# Tuning a nanobody against ribosomal protein bS20

The starting design is a 120-residue nanobody with no reliably predicted position on its target, the small ribosomal subunit protein bS20 from the PVC group of bacteria. Every structure here is predicted, and every outcome reflects a computed assessment of the interface rather than a measurement.

Target sequence: MPNLKGAKKRMRSSLRKREQNKGVSSKVKTLRREAMETLESGTDEKRDEVYRAYCSALDRAAKKGVIKKNTASRRKRRMAERIRRVGA

Starting nanobody: QVQLQESGGGLVQPGGSLRLSCAASGSISSRYYLGWYRQAPGKQREQVATITGGGKTNYADSVKGRFTISRDNAKNTVYLQMNSLKPEDTAVYYCNALRFGYDDSDDESWGQGTQVTVSS

The predicted pose of the binder on its target:
Amino acid sequence: MPNLKGAKKRMRSSLRKREQNKGVSSKVKTLRREAMETLESGTDEKRDEVYRAYCSALDRAAKKGVIKKNTASRRKRRMAERIRRVGA
Amino acid sequence: QVQLQESGGGLVQPGGSLRLSCAASGSISSRYYLGWYRQAPGKQREQVATITGGGKTNYADSVKGRFTISRDNAKNTVYLQMNSLKPEDTAVYYCNALRFGYDDSDDESWGQGTQVTVSS
């Protein structure tokens, strides 16, 4: 019966970390979809708002190691290029 | 990747009208950003009009109020209605279709162009 508390604590901590990383990845995917939607039908103001949220989610994902920093930078640059193309 | 074919160009007098059509070989869903561009001899290609999947339009200042872009997704076609044509509108007109990819790949297609000549 020793270690039951320790095993239960480690199980809860592992589940919480897994859920946090899933949430970070899910938020990135959601904001990417929203950013893509604003390219198709958004106003310039909405497009800027969603872009900033997307960049913040990418930076958070990179900080947590869910994606590489170079991946986050490339995706921000690519979305900015798409926004510029639509505004032109 | 869709293939694009323009039609409707020709010779027209100043003040006249033309309607350009661009037929796509595949579905141009709401994910496609569509546009018309033009290039006159000795000049760089310039954007004339664009339309988003949601129907938001943008026009070059030189054509505002005279040109109208529209899309018919069911017919896989984009149009450019050109009214009050001027000699300065003389150019080859190109249709463009751009679909943004979720995995950092974009898909862009150009038509071969249709000549518009505005002259007496």

Residues are numbered sequentially along each chain, not by an antibody scheme. Each trial is made from, and compared with, the best design so far, called the parent.

## Trial 1: F100E

F100E, in the binder's CDR3, ranks about the same as the parent, which stays. An aromatic ring gives way to a carboxylate, but neither design settles into a dependable pose, so the tie says little about what this position needs.

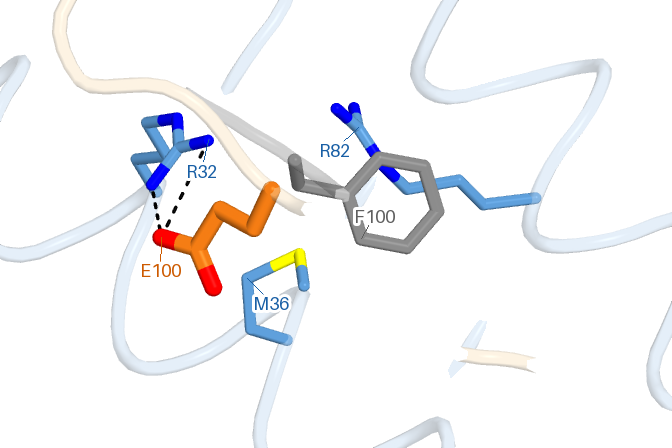
F100E near target R32, M36 and R82, with the old binder laid onto the new pose, the old side chain gray, the new one orange and target residues blue. Each close-up shows one of several predicted models, with close polar atoms joined by dashes; only those that persist from model to model count as bonds in the text.

## Trial 2: D106S+E108T

The CDR3 pair D106S+E108T ranks worse. There are no trustworthy contacts to compare. Replacing acids with neutral hydroxyl groups plausibly costs attraction to a target rich in arginine and lysine, though neither mutation can be blamed alone.

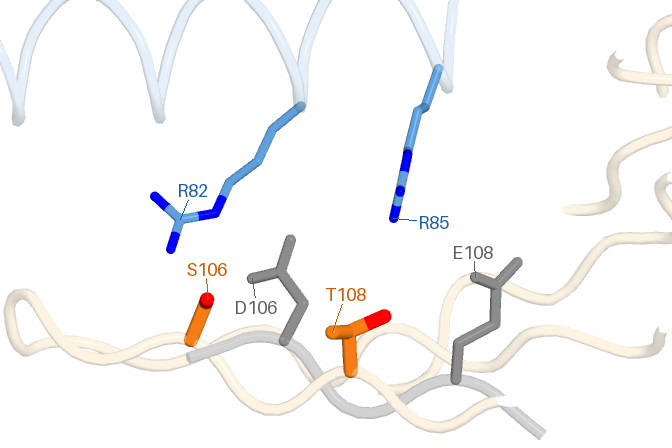
D106S+E108T, shown with target R82 and R85.

## Trial 3: N96P

With N96P at the base of CDR3, the design ranks worse. Proline removes both the side-chain amide and the backbone NH, and it restricts the chain's geometry. Any of these could matter, but the placement is too uncertain to say.

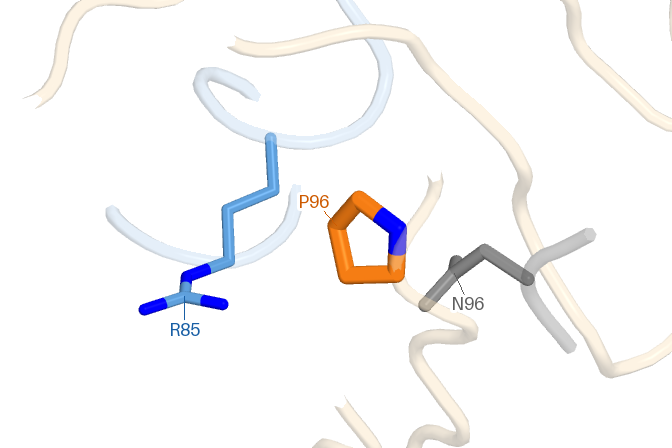
N96P, shown with target R85.

## Trial 4: S30I+G101R

S30I+G101R leaves the ranking essentially unchanged and is not kept. It puts a branched hydrophobic residue in CDR1 and a long cation in place of a CDR3 glycine. The pose remains unresolved, and the mutations could be individually neutral or cancel each other.

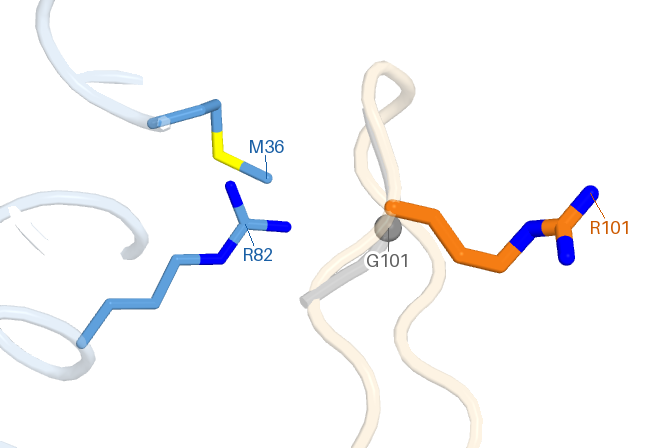
The G101R mutation, with target M36 and R82.

## Trial 5: S105W

S105W ranks level with the parent, so serine stays. Tryptophan offers CDR3 a broad surface of the kind that can stack against arginine, yet the nanobody still finds no well-defined position.

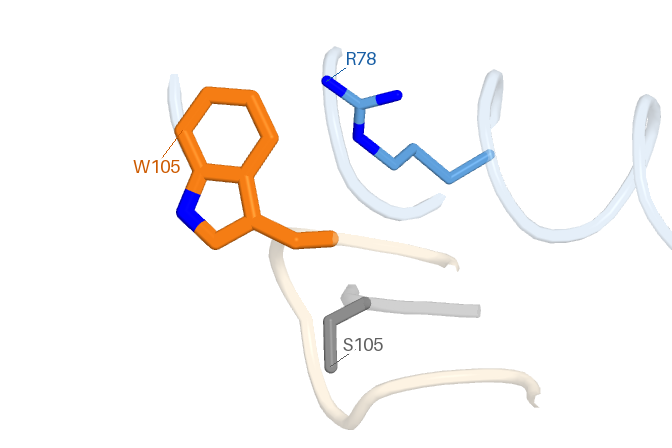
S105W, shown with target R78.

## Trial 6: G101R+Y102I

G101R+Y102I ranks better and becomes the parent. For the first time there is a credible pose: the backbone of binder R101 hydrogen-bonds to target R82, and binder I102 rests against target R32.

Isoleucine can suit the aliphatic stem of an arginine, and replacing glycine may steady CDR3. G101R brought no gain alongside S30I, but neither of the present mutations is tested alone, so the credit belongs to the pair.

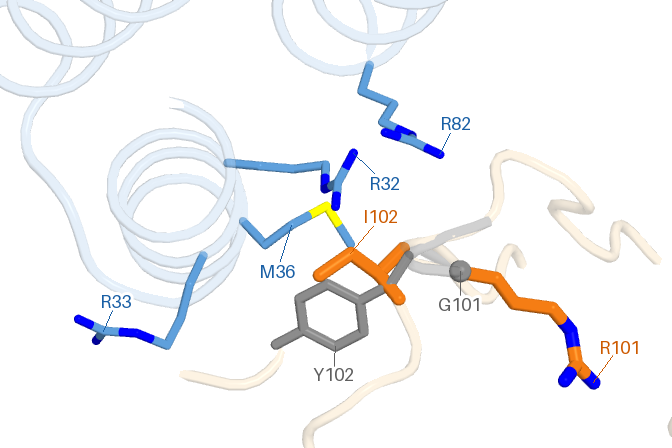
G101R+Y102I, with target R32, R33, M36 and R82.

## Trial 7: R101L

R101L ranks worse. The hydrogen bond to target R82 survives, as a backbone interaction can, but the neighboring contacts rearrange. Binder D104 trades its salt bridge with target R82 for one with target R32, while binder I102 and S105 gain backbone hydrogen bonds to target R32 and R82, respectively. Arginine may therefore help indirectly, by favoring a better arrangement of the loop.

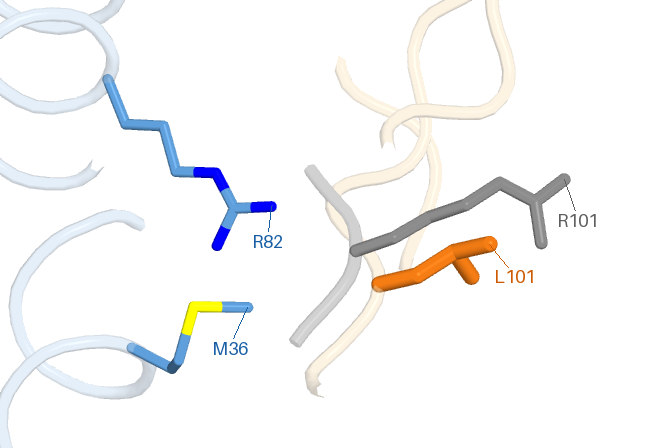
R101L, shown with target M36 and R82.

## Trial 8: S30M

S30M, in CDR1, makes no appreciable difference to the ranking and is not carried forward. Serine only grazes target E40, whereas methionine lies against it. Extra nonpolar contact with an acidic residue apparently adds little here.

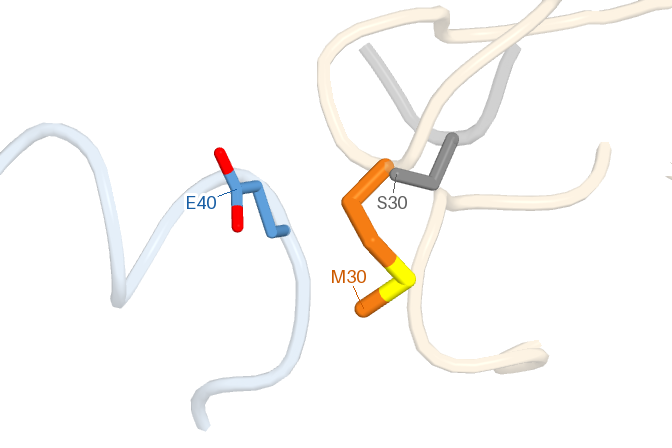
S30M, shown with target E40.

## Trial 9: F100D

The F100D design ranks worse. In the parent, the binder's ring nestles against target L39, R82 and V86. Aspartate replaces that packing with salt bridges to target R32 and R82.

Elsewhere, binder Y33 leaves target R85 for target M36 and L39, and binder R31 loses its salt bridge to target E40. Even on so basic a target, charge pairing seems a poor substitute for covering this largely nonpolar patch.

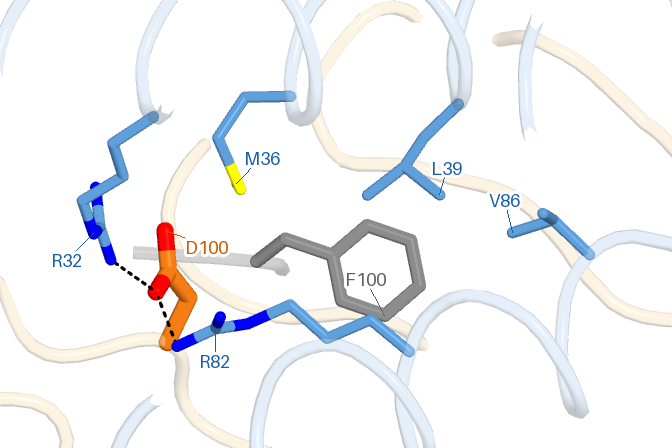
F100D, with target R32, M36, L39, R82 and V86.

## Trial 10: S30V

S30V ranks worse than the parent. Serine's glancing contact with target E40 disappears, and valine finds no lasting partner. Since methionine is tolerated, hydrophobicity alone is an unlikely cause; branching close to the backbone may be the problem.

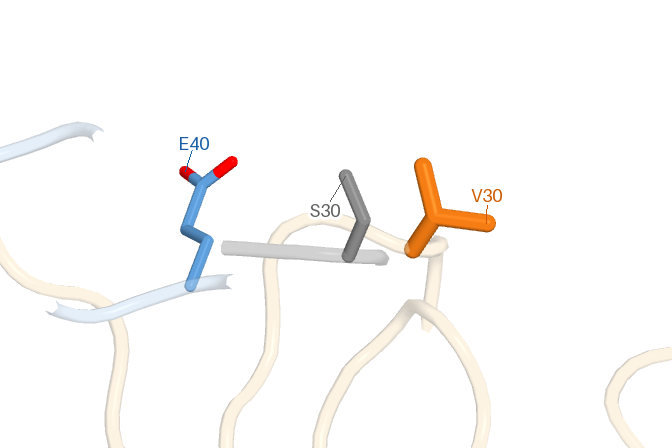
S30V, shown with target E40.

## Trial 11: L98F+D106S

L98F+D106S ranks far worse. In the parent, binder L98 leans on target R85 and binder D106 forms a salt bridge with target R82; the mutant can no longer be placed with confidence. The larger ring may crowd the site, and serine cannot supply the lost charge, but this trial does not separate those effects.

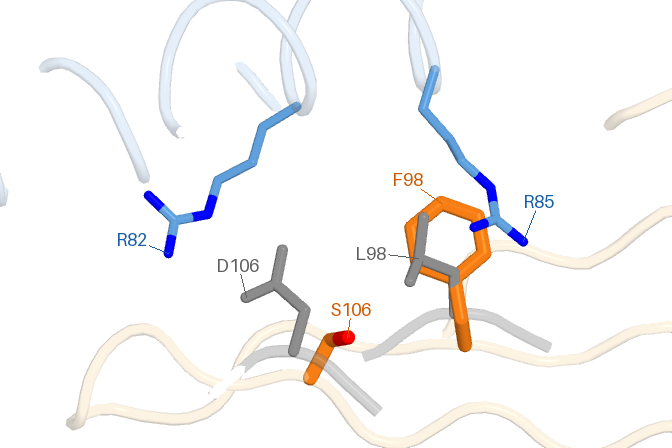
L98F+D106S, with target R82 and R85.

## Trial 12: K56Q

K56Q, in CDR2, ranks far better and is carried forward. Lysine has no persistent contact with the target. Glutamine sits against target S41 and hydrogen-bonds to the target's G42 backbone and to its R47. Binder R31 also gains packing against target M36, as does binder T52 against target E40.

A likely reading is that lysine's positive charge is unwelcome near target R47, whereas a neutral amide can approach and both donate and accept hydrogen bonds.

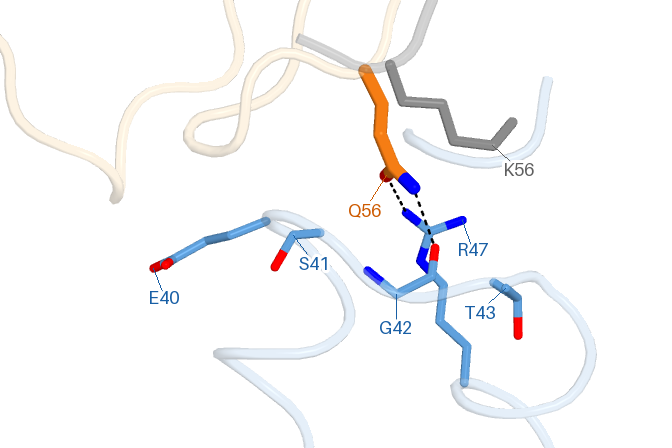
K56Q, with target E40, S41, G42, T43 and R47.

## Trial 13: R101F

With R101F, the design ranks far worse. The backbone hydrogen bond to target R82 again persists. However, the packing just gained by binder R31, T52 and Q56 is lost, while binder N58 now meets target A88 and the binder's I102 backbone bonds to target R32.

Both hydrophobic replacements thus disturb contacts beyond position 101. This suggests that arginine helps the binder sit well, although its own contact does not explain how.

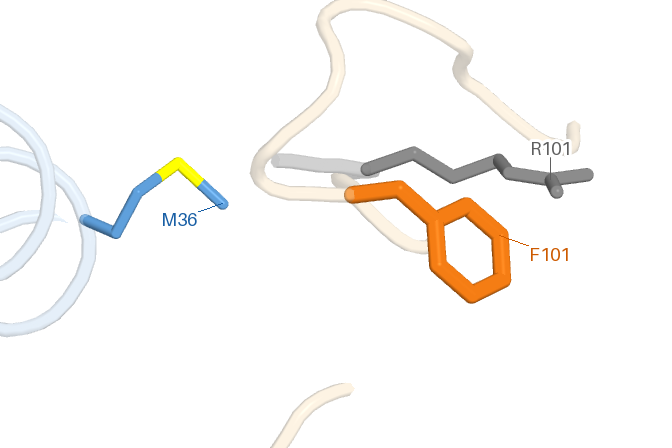
R101F, shown with target M36.

## Trial 14: F100V

F100V ranks worse. Phenylalanine spans target M36, L39, R82 and V86 in this parent, but valine reaches only R82, and the nanobody shifts. Binder S30 and R31 lose their polar links to target E40, while binder Y33 moves against target L39 and binder Q47 and T50 bond to the backbone of target R85. Being nonpolar is apparently not enough; the side chain also seems to need the ring's reach.

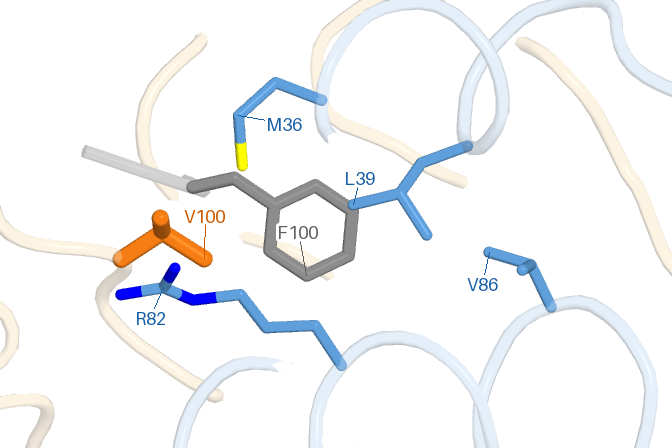
F100V, with target M36, L39, R82 and V86.

## Trial 15: Q56Y

The design carrying Q56Y ranks worse. Glutamine's contacts with target S41, G42 and R47 vanish, and tyrosine establishes nothing stable in their place. Its hydroxyl can form hydrogen bonds, but the bulky, rigid ring probably cannot present it where the amide fits.

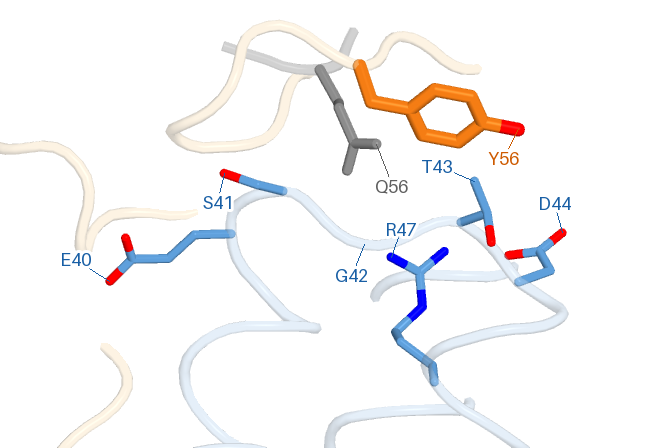
Q56Y, with target residues E40 through D44 and R47.

## Trial 16: I102F

I102F ranks better and gives the new parent. Isoleucine touches only target R32, whereas phenylalanine lies across target K29, R32, R33 and M36, which line one face of a helix. A flat ring plausibly suits this surface because the long stems of lysine and arginine, together with methionine, offer nonpolar contact beneath the charged tips.

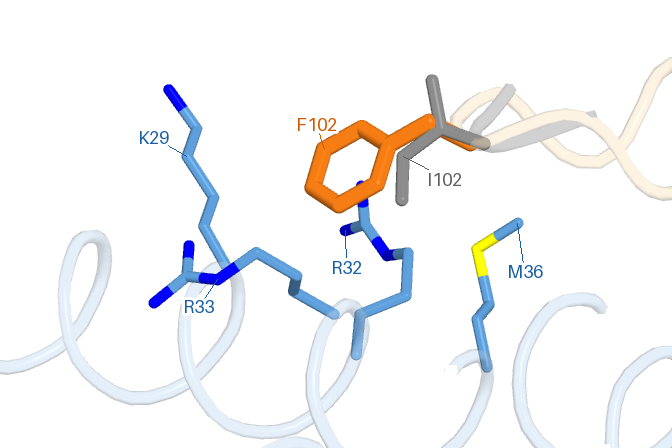
I102F, with target K29, R32, R33 and M36.

## Trial 17: F100A

F100A ranks far worse. Alanine keeps contact with target R82 but gives up target L39 and V86. Binder R31 loses target M36 and E40, and binder Y33 gains contact with target L39 while losing its hydrogen bond to the target's R85 backbone. The rearrangement resembles those with aspartate and valine, supporting the idea that the F100 ring helps hold the surrounding interface in register.

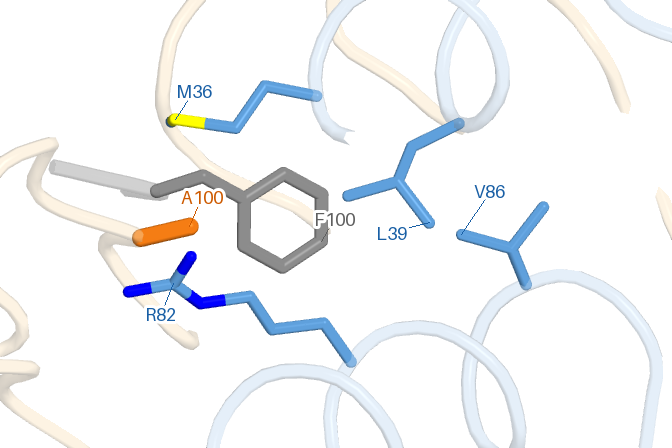
F100A, with target M36, L39, R82 and V86.

## Trial 18: Y33F

Y33F, in CDR1, ranks on a par with the parent, so tyrosine is retained. The ring still rests on target R85 and V86. The hydrogen bond to the target's R85 backbone goes with the hydroxyl, while binder N58 gains one to the backbone of target V86. Either the ring does most of the work or the new bond compensates.

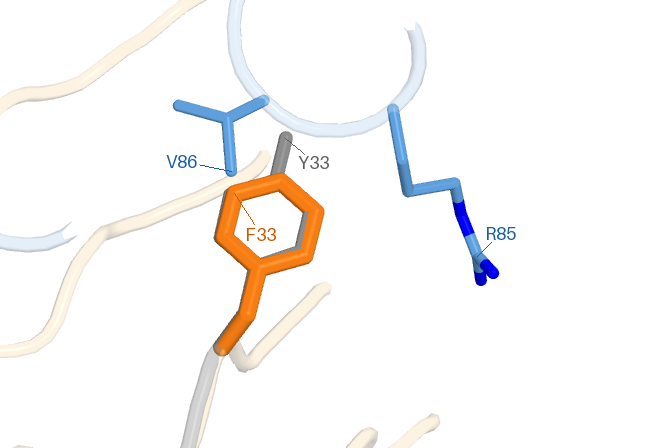
Y33F, with target R85 and V86.

## Trial 19: Y33I+F102L

Y33I+F102L ranks far worse and is dropped. Binder I33 keeps target V86 but loses both packing and hydrogen bonding to target R85. Binder L102 retains target R32 and M36 and adds a backbone bond to that arginine, but no longer reaches target K29 or R33. Contacts in CDR1 and CDR2 also rearrange, including the loss of binder Q56 packing against target S41.

Both aliphatic replacements cover less of the target than the rings do, which may explain the drop, though their shares are unknown.

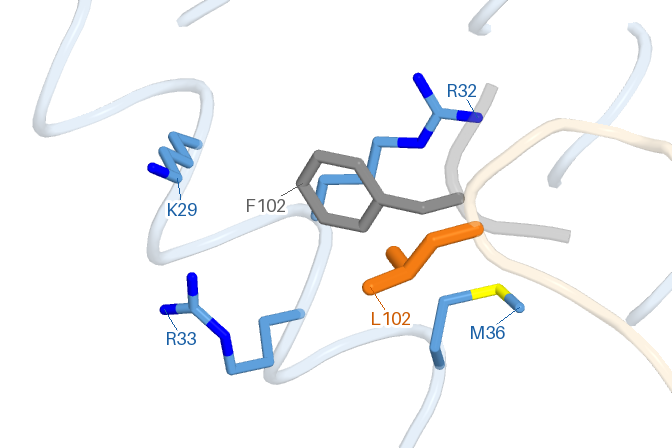
The F102L mutation, with target K29, R32, R33 and M36.

## The resulting design

The best design is the one from trial 16, which differs from the start by K56Q+G101R+Y102F, with position 102 passing through isoleucine. It ranks far better than the starting nanobody, and its interface is confidently predicted.

Final nanobody: QVQLQESGGGLVQPGGSLRLSCAASGSISSRYYLGWYRQAPGKQREQVATITGGGQTNYADSVKGRFTISRDNAKNTVYLQMNSLKPEDTAVYYCNALRFRFDDSDDESWGQGTQVTVSS

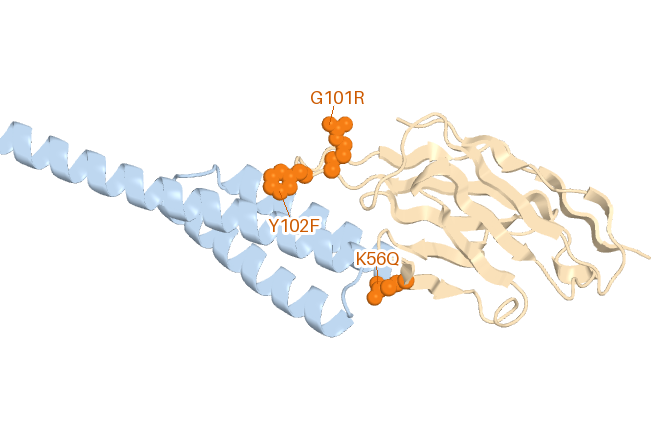
The whole final complex, with the target pale blue, the binder pale orange and the side chains that differ from the start as orange spheres.

## What this target wants from a binder

The predictions favor aromatic rings against the target's helices. Binder F100 covers target L39, R82 and V86, and binder F102 covers target K29, R32, R33 and M36. At binder position 33, tyrosine and phenylalanine serve about equally against target R85 and V86. Between the CDR3 rings, arginine is preferred at position 101 over leucine or phenylalanine, although its modelled contact is through the backbone.

Around this packing, the favored design matches the target's polar groups. Binder position 56 does best with glutamine, whose neutral amide meets the target's S41–G42 loop and R47. Binder S30, R31, T52 and G54 gather around target E40. The binder's CDR3 acids pair with target arginines: D104 with R74, R75 and R82, D106 with R82, and E108 with R85. Binder Y37, N96 and L98 also engage target R85. Many of these contacts are never tested singly, so their individual worth is uncertain.

The predictions argue against shrinking binder F100 or exchanging its packing for salt bridges, against lysine or tyrosine at binder position 56, and against valine at 30 or proline at 96. They also disfavor the combinations that remove CDR3 acids, and replacing the rings at binder positions 33 and 102 together with aliphatic side chains.